Side-chain changes in a minibinder against archaeal ribosomal protein uL23

The target was the large ribosomal subunit protein uL23 from Archaea.

Target sequence: MDPTEVIIRPVSSESALDRLERENKLTFIVSSKANKQIIKEAFEKLYGVKVKSVNTCITTSGEKKAIIRLEKEYSASELATKIGLL

Starting binder sequence: SRLEREIRELIRESRRLIREIEELQKEPLSPLGKAFARNAIRTTRRLIRRIESGEAKDLRRNIRLLKLLIRAMRLTIQYLREDIEEQRRRGGQ

Structure prediction before any mutation:
Amino acid sequence: MDPTEVIIRPVSSESALDRLERENKLTFIVSSKANKQIIKEAFEKLYGVKVKSVNTCITTSGEKKAIIRLEKEYSASELATKIGLL
Amino acid sequence: SRLEREIRELIRESRRLIREIEELQKEPLSPLGKAFARNAIRTTRRLIRRIESGEAKDLRRNIRLLKLLIRAMRLTIQYLREDIEEQRRRGGQ
């Protein structure tokens, strides 16, 4: 699956920004067809980082949301700034 | 309270940084630099508005997020200055 088809758009809600700051996590809407491993691989390929873990849930609008934790040698806040999320 | 005072100080600094980005927007920027400037201002103003309207009620979270956005704006300013130099070199002064 093409990484750009898996990783759809960022979520910049206050809770997402708080997780970014406190837990080194980024939050994205992702393809409903993608499992955690597919999301991890797509994210790593797209942004050149290493992902420690992925958690997913379904939003109230029916979209799949991924909370993506980076390995400690990568800063989620720096990545977010670099990609224009902040 | 002490937290509310700190929030007011962080909002003041945030607004100062927004004004600095707005000054840099008057210079030649790449399409990417233009997007970074707009997004930094928009995201920071959104948080400030929610704090001042009373919608963002968690004072400690407000402080953490304001500090995060201040750090992000400082990096954005650094990027924009470099972008302006690059655009001037390409197009002449």

All structures and binding effects reported here were predicted by computation, and none was measured.

1. For L65->V, the model expected binding to fall relative to the parent sequence (the best design so far, here the starting binder). L65, on binder helix 3, had rested against target E14, L17 and D18. The valine variant could not be placed reliably on the target. Valine is shorter and less suited to a helix, so it probably filled this site less well.

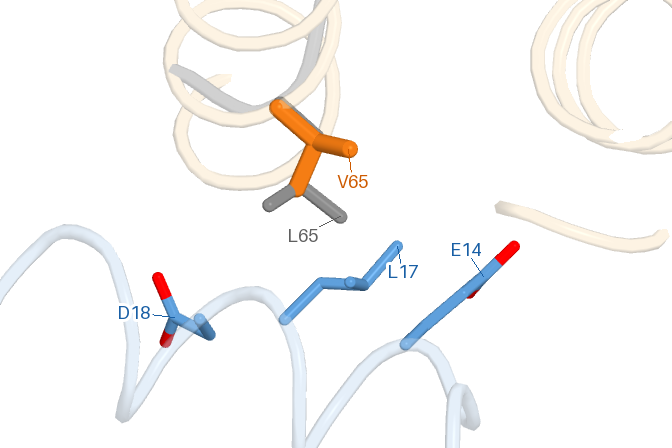
L65->V overlaid on the parent's pose near target E14, L17 and D18, with the old side chain gray, the new one orange and target residues blue. In every panel, a dashed line is a polar contact in that particular model; the text goes by what most predictions agree on, which may be fewer bonds.

2. Once A72->R was in the sequence, predicted affinity was lower. The small A72 side chain on helix 3 had lain against target L86, and with arginine the binding position became uncertain. A long, charged side chain was probably hard to accommodate beside that leucine.

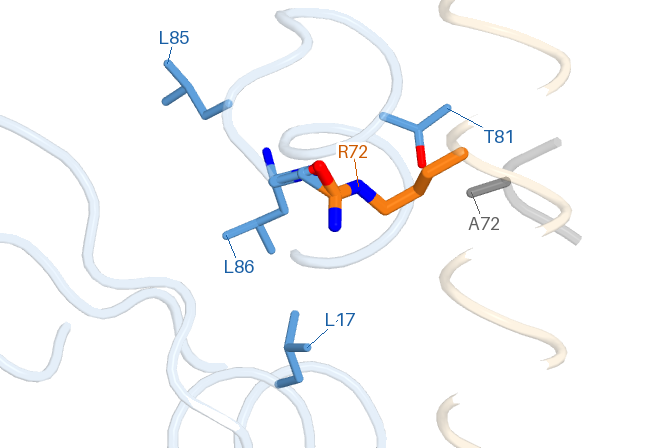
A72->R with target L17, T81, L85 and L86.

3. The modeled complex suggested that L68->P greatly loosened binding compared with the parent sequence. L68, within helix 3, had contacted target E21 and L86, whereas the variant had no dependable binding mode. Proline lacks the backbone NH needed for helical hydrogen bonding, so it likely distorted the helix as well as removing leucine's reach.

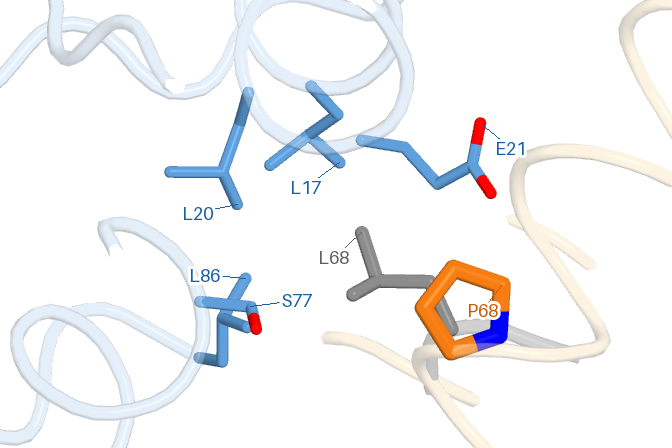
L68->P overlaid on the parent's pose near target L17, L20, E21, S77 and L86.

4. With A56->L, predicted binding deteriorated. A56 sat in a binder loop and only grazed target E14, and the leucine variant was not docked with any certainty. So faint a contact did not explain the result, although the larger side chain may have crowded the loop.

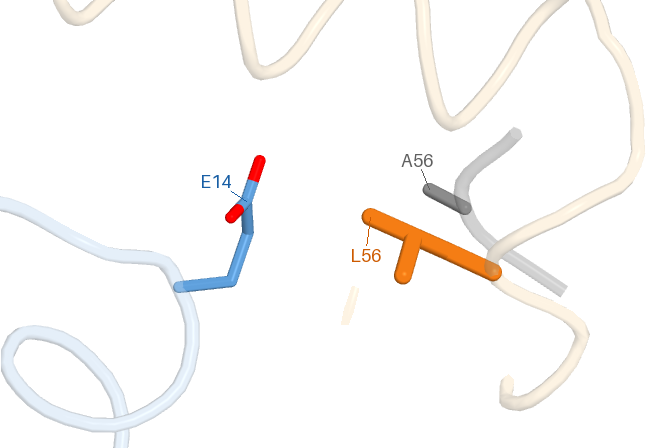
A56->L beside target E14.

5. With N39->W in place, the binder was expected to bind the target less well. N39, on helix 2, had hydrogen-bonded to the backbone of G84, L85 and L86 in the target's C-terminal tail. No trustworthy arrangement emerged for tryptophan. Its bulky ring probably could not reproduce the way a compact amide meets exposed backbone.

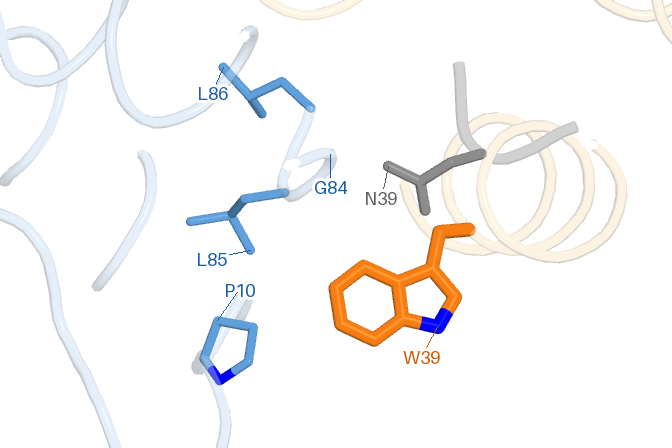
N39->W with target P10, G84, L85 and L86.

6. The R50->E change compromised predicted affinity. R50, on helix 2, had lain against target E14 and formed a salt bridge with it. The variant's position on the target was unresolved. Reversing the charge presumably replaced attraction with repulsion between neighboring carboxylates.

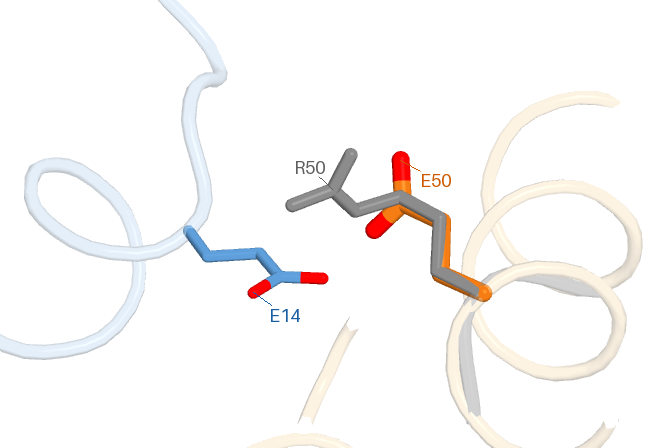
R50->E overlaid on the parent's pose beside target E14.

7. For L68->I, the model expected binding to decline. The parent's leucine had touched target E21 and L86, but isoleucine yielded no reliable complex despite its equal size and similar hydrophobicity. Together with the proline variant, this suggested that the site depended on leucine's shape and its compatibility with a helix. Isoleucine branches closer to the backbone.

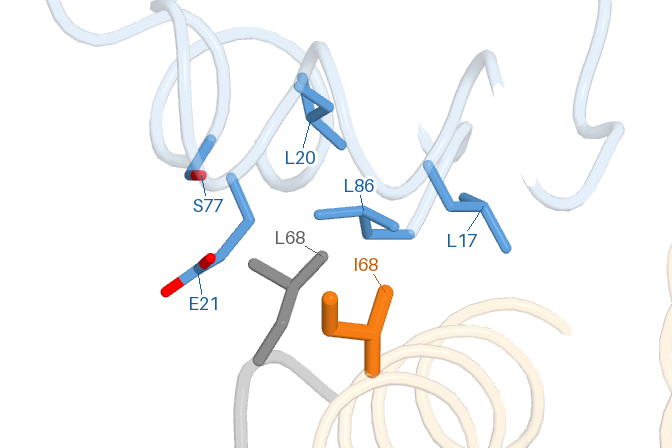
L68->I with target L17, L20, E21, S77 and L86.

8. Once R64->D was introduced, computed affinity was lower. R64, on helix 3, had formed a salt bridge with target D18 and lain against E21 and R22, despite sharing the charge of R22. The aspartate variant could not be positioned with confidence. Attraction to the acidic D18 apparently mattered more than relieving repulsion from R22.

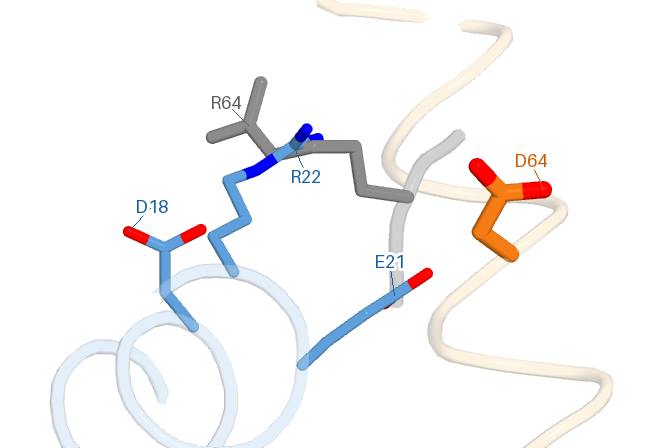
R64->D with target D18, E21 and R22.

9. Modeling suggested that N39->Y loosened binding to the target. In place of asparagine's hydrogen bonds to the backbone of target G84, L85 and L86, tyrosine gave no well-defined interface. Like tryptophan, it can donate a hydrogen bond, but only from a large, rigid ring. Both results pointed to a need for a compact polar group here.

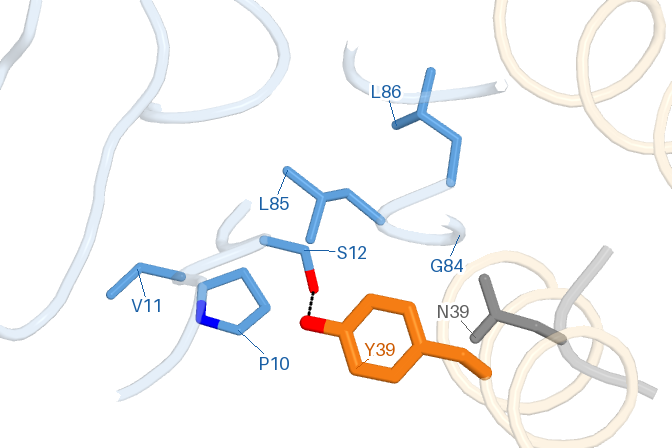
N39->Y with target P10, V11, S12, G84, L85 and L86.

10. With T43->V, predicted binding improved, and this variant became the parent sequence. T43, on helix 2, had only brushed target L85, while valine lightly touched both L17 and L85. The change exchanged a hydroxyl for a methyl group at nearly constant size. The contacts remained faint, so the gain may have come from a less polar surface facing the target's leucines.

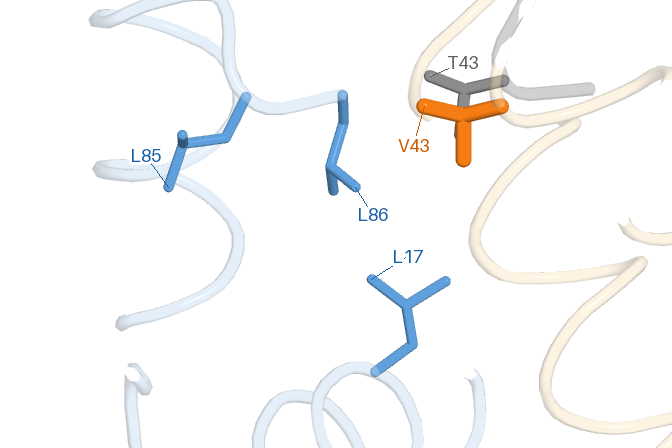
T43->V with target L17, L85 and L86.

11. With R90->T in place, the binder was expected to bind about as well as before. Position 90 lay at the far end of helix 3, and neither arginine nor threonine made a persistent contact with the target, consistent with the neutral result. The parent sequence kept R90.

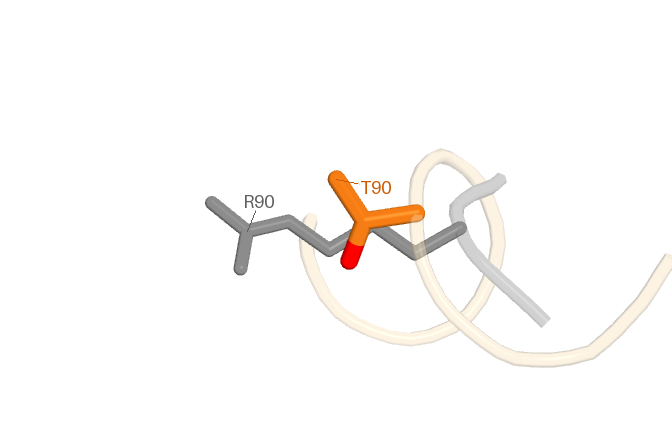
R90->T, with no target residue close enough to be drawn.

12. The V43->L change greatly boosted predicted affinity and was carried forward. Where valine had only skimmed target L17 and L85, leucine settled against target L86. Binder R64 lost both its packing and a salt bridge with target E21, which it had made in the parent. Leucine's longer nonpolar reach, perhaps helped by its preference for helices, apparently outweighed those losses.

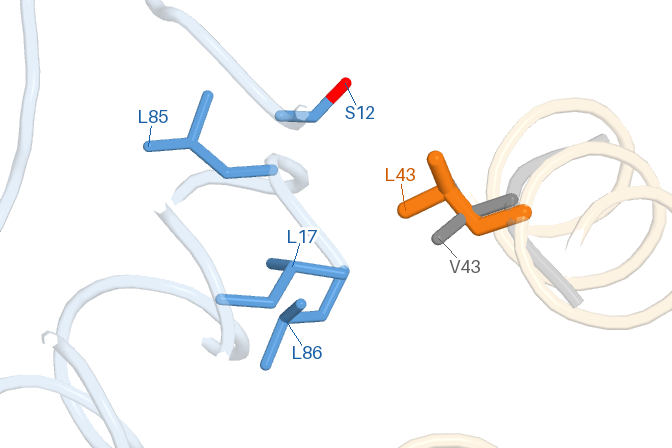
V43->L with target S12, L17, L85 and L86.

13. For L43->R, the model expected binding to fall sharply from that of the new parent sequence. Leucine's contact with target L86 gave way to an uncertain binding mode. Arginine had ample length, but it probably brought a charge into a nonpolar site where shedding water would be costly.

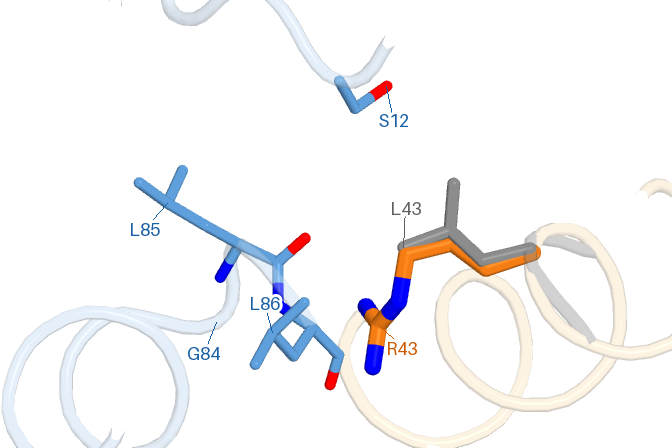
L43->R overlaid on the parent's pose near target S12, G84, L85 and L86.

14. Once R64->E was in the sequence, predicted affinity was much lower. In this parent, R64 still formed a salt bridge with target D18 and lay against the like-charged R22. The glutamate variant found no convincing placement. Since the longer acid, like aspartate before it, was unfavorable, the likely cause was the reversed charge opposite D18 rather than length alone.

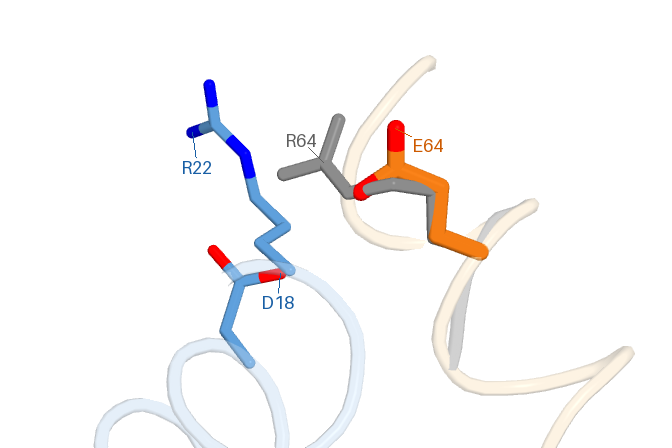
R64->E overlaid on the parent's pose near target D18 and R22.

15. The modeled complex suggested that L43->Y greatly weakened binding. Leucine had fitted against target L86, but with tyrosine the partners had no dependable arrangement. The broad ring and its hydroxyl were probably too bulky or too polar for the site.

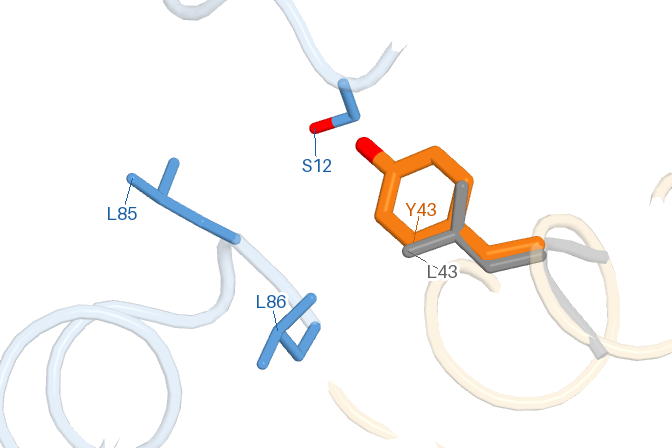
L43->Y with target S12, L85 and L86.

16. With L43->H, predicted binding deteriorated sharply. The leucine contact with target L86 was again replaced by a poorly defined complex. Histidine is smaller than tyrosine but is also flat and polar. Across threonine, valine, leucine, arginine, tyrosine and histidine, the results suggested that position 43 suited a purely aliphatic side chain long enough to reach L86.

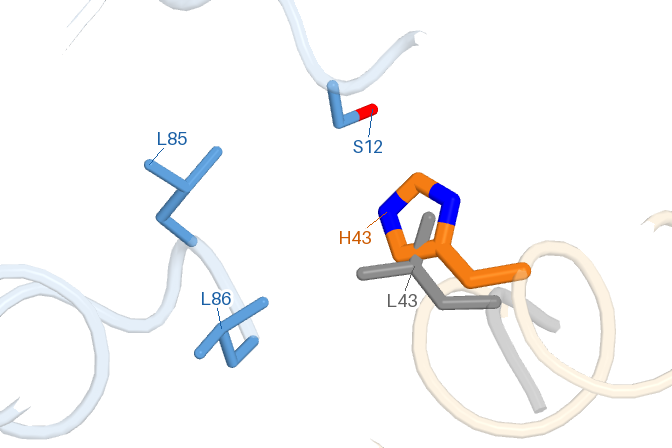
L43->H with target S12, L85 and L86.

17. With R46->A in place, the binder was expected to bind less well. In the parent sequence, R46 on helix 2 had hydrogen-bonded to the backbone of S12 in a target loop. Alanine made no lasting contact with the target. Losing the long hydrogen-bond donor probably removed an anchor to that loop.

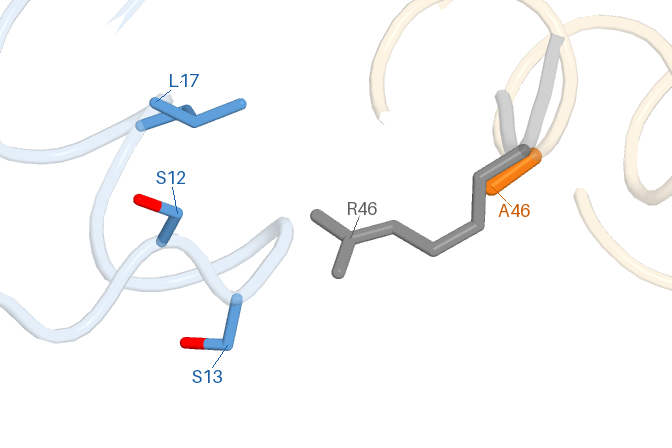
R46->A with target S12, S13 and L17.

18. The F36->Q change raised predicted affinity and was kept. F36, on helix 2, had lain against target I83 and G84, whereas glutamine hydrogen-bonded to the backbone of target K82. Elsewhere, binder L32 gained contact with target I83, binder L43 with target S12, and binder L68 with target L17. Binder N39 lost its hydrogen bond to target L85, while binder L47 and L68 lost contact with target E14 and L86, respectively. An amide plausibly suited the exposed backbone near the end of the target's helix, although the wider rearrangement may also have contributed.

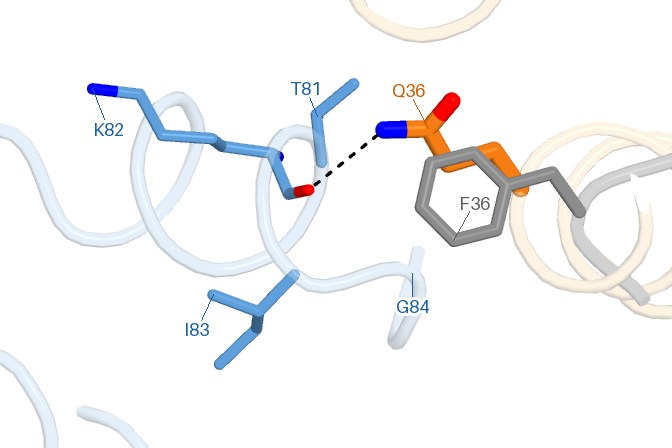
F36->Q with target T81, K82, I83 and G84.

The best design overall carried F36->Q + T43->L, the latter reached through valine. Its predicted binding was far better than that of the starting binder, and its interface was modeled with confidence.

Final binder sequence: SRLEREIRELIRESRRLIREIEELQKEPLSPLGKAQARNAIRLTRRLIRRIESGEAKDLRRNIRLLKLLIRAMRLTIQYLREDIEEQRRRGGQ

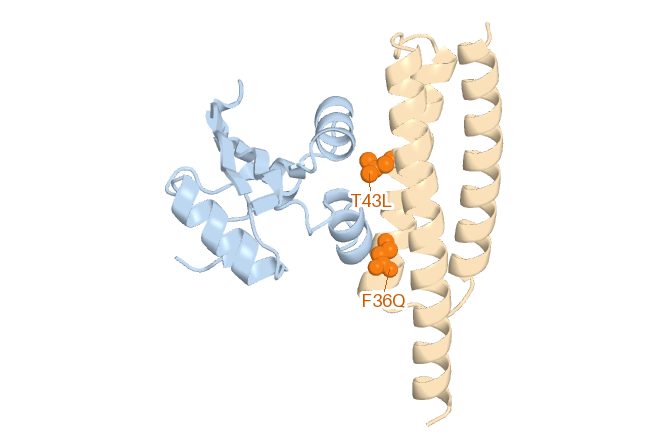
The whole final complex, with the target pale blue, the binder pale orange and the side chains that differ from the start shown as orange spheres.

The predictions favored a binder that met the target's nonpolar patch with well-fitted aliphatic side chains. Binder position 43, against target S12 and L86, did best with leucine, and polar rings or arginine were strongly disfavored there. On helix 3, binder L65 lay against target E14, L17 and D18, and binder L68 against target L17, L20 and E21. Leucine was preferred to valine at 65 and to isoleucine and especially proline at 68. At binder position 72, facing target L86, alanine was preferred to arginine.

Opposite the target's acidic helix, the predictions favored positive charge. Binder R50 paired with target E14 and binder R64 with target D18, and acids were disfavored at both positions. Binder R61 and R71 also formed salt bridges, with target D18 and E21, respectively, but were not varied. Also untested were binder L32 against target I83, binder L75 against target E78 and T81, and binder Y79 against target T81 and K82.

Exposed target backbone was best served in the models by hydrogen-bond donors on helix 2: binder Q36 to target K82, binder N39 to target G84, and binder R46 to target S12. The predictions argued against large aromatics at 39, shortening R46 to alanine, and enlarging loop residue A56 to leucine. Overall, they favored leucines and a small alanine at the nonpolar center, bordered by amides and arginines matched to the target's backbone and carboxylates.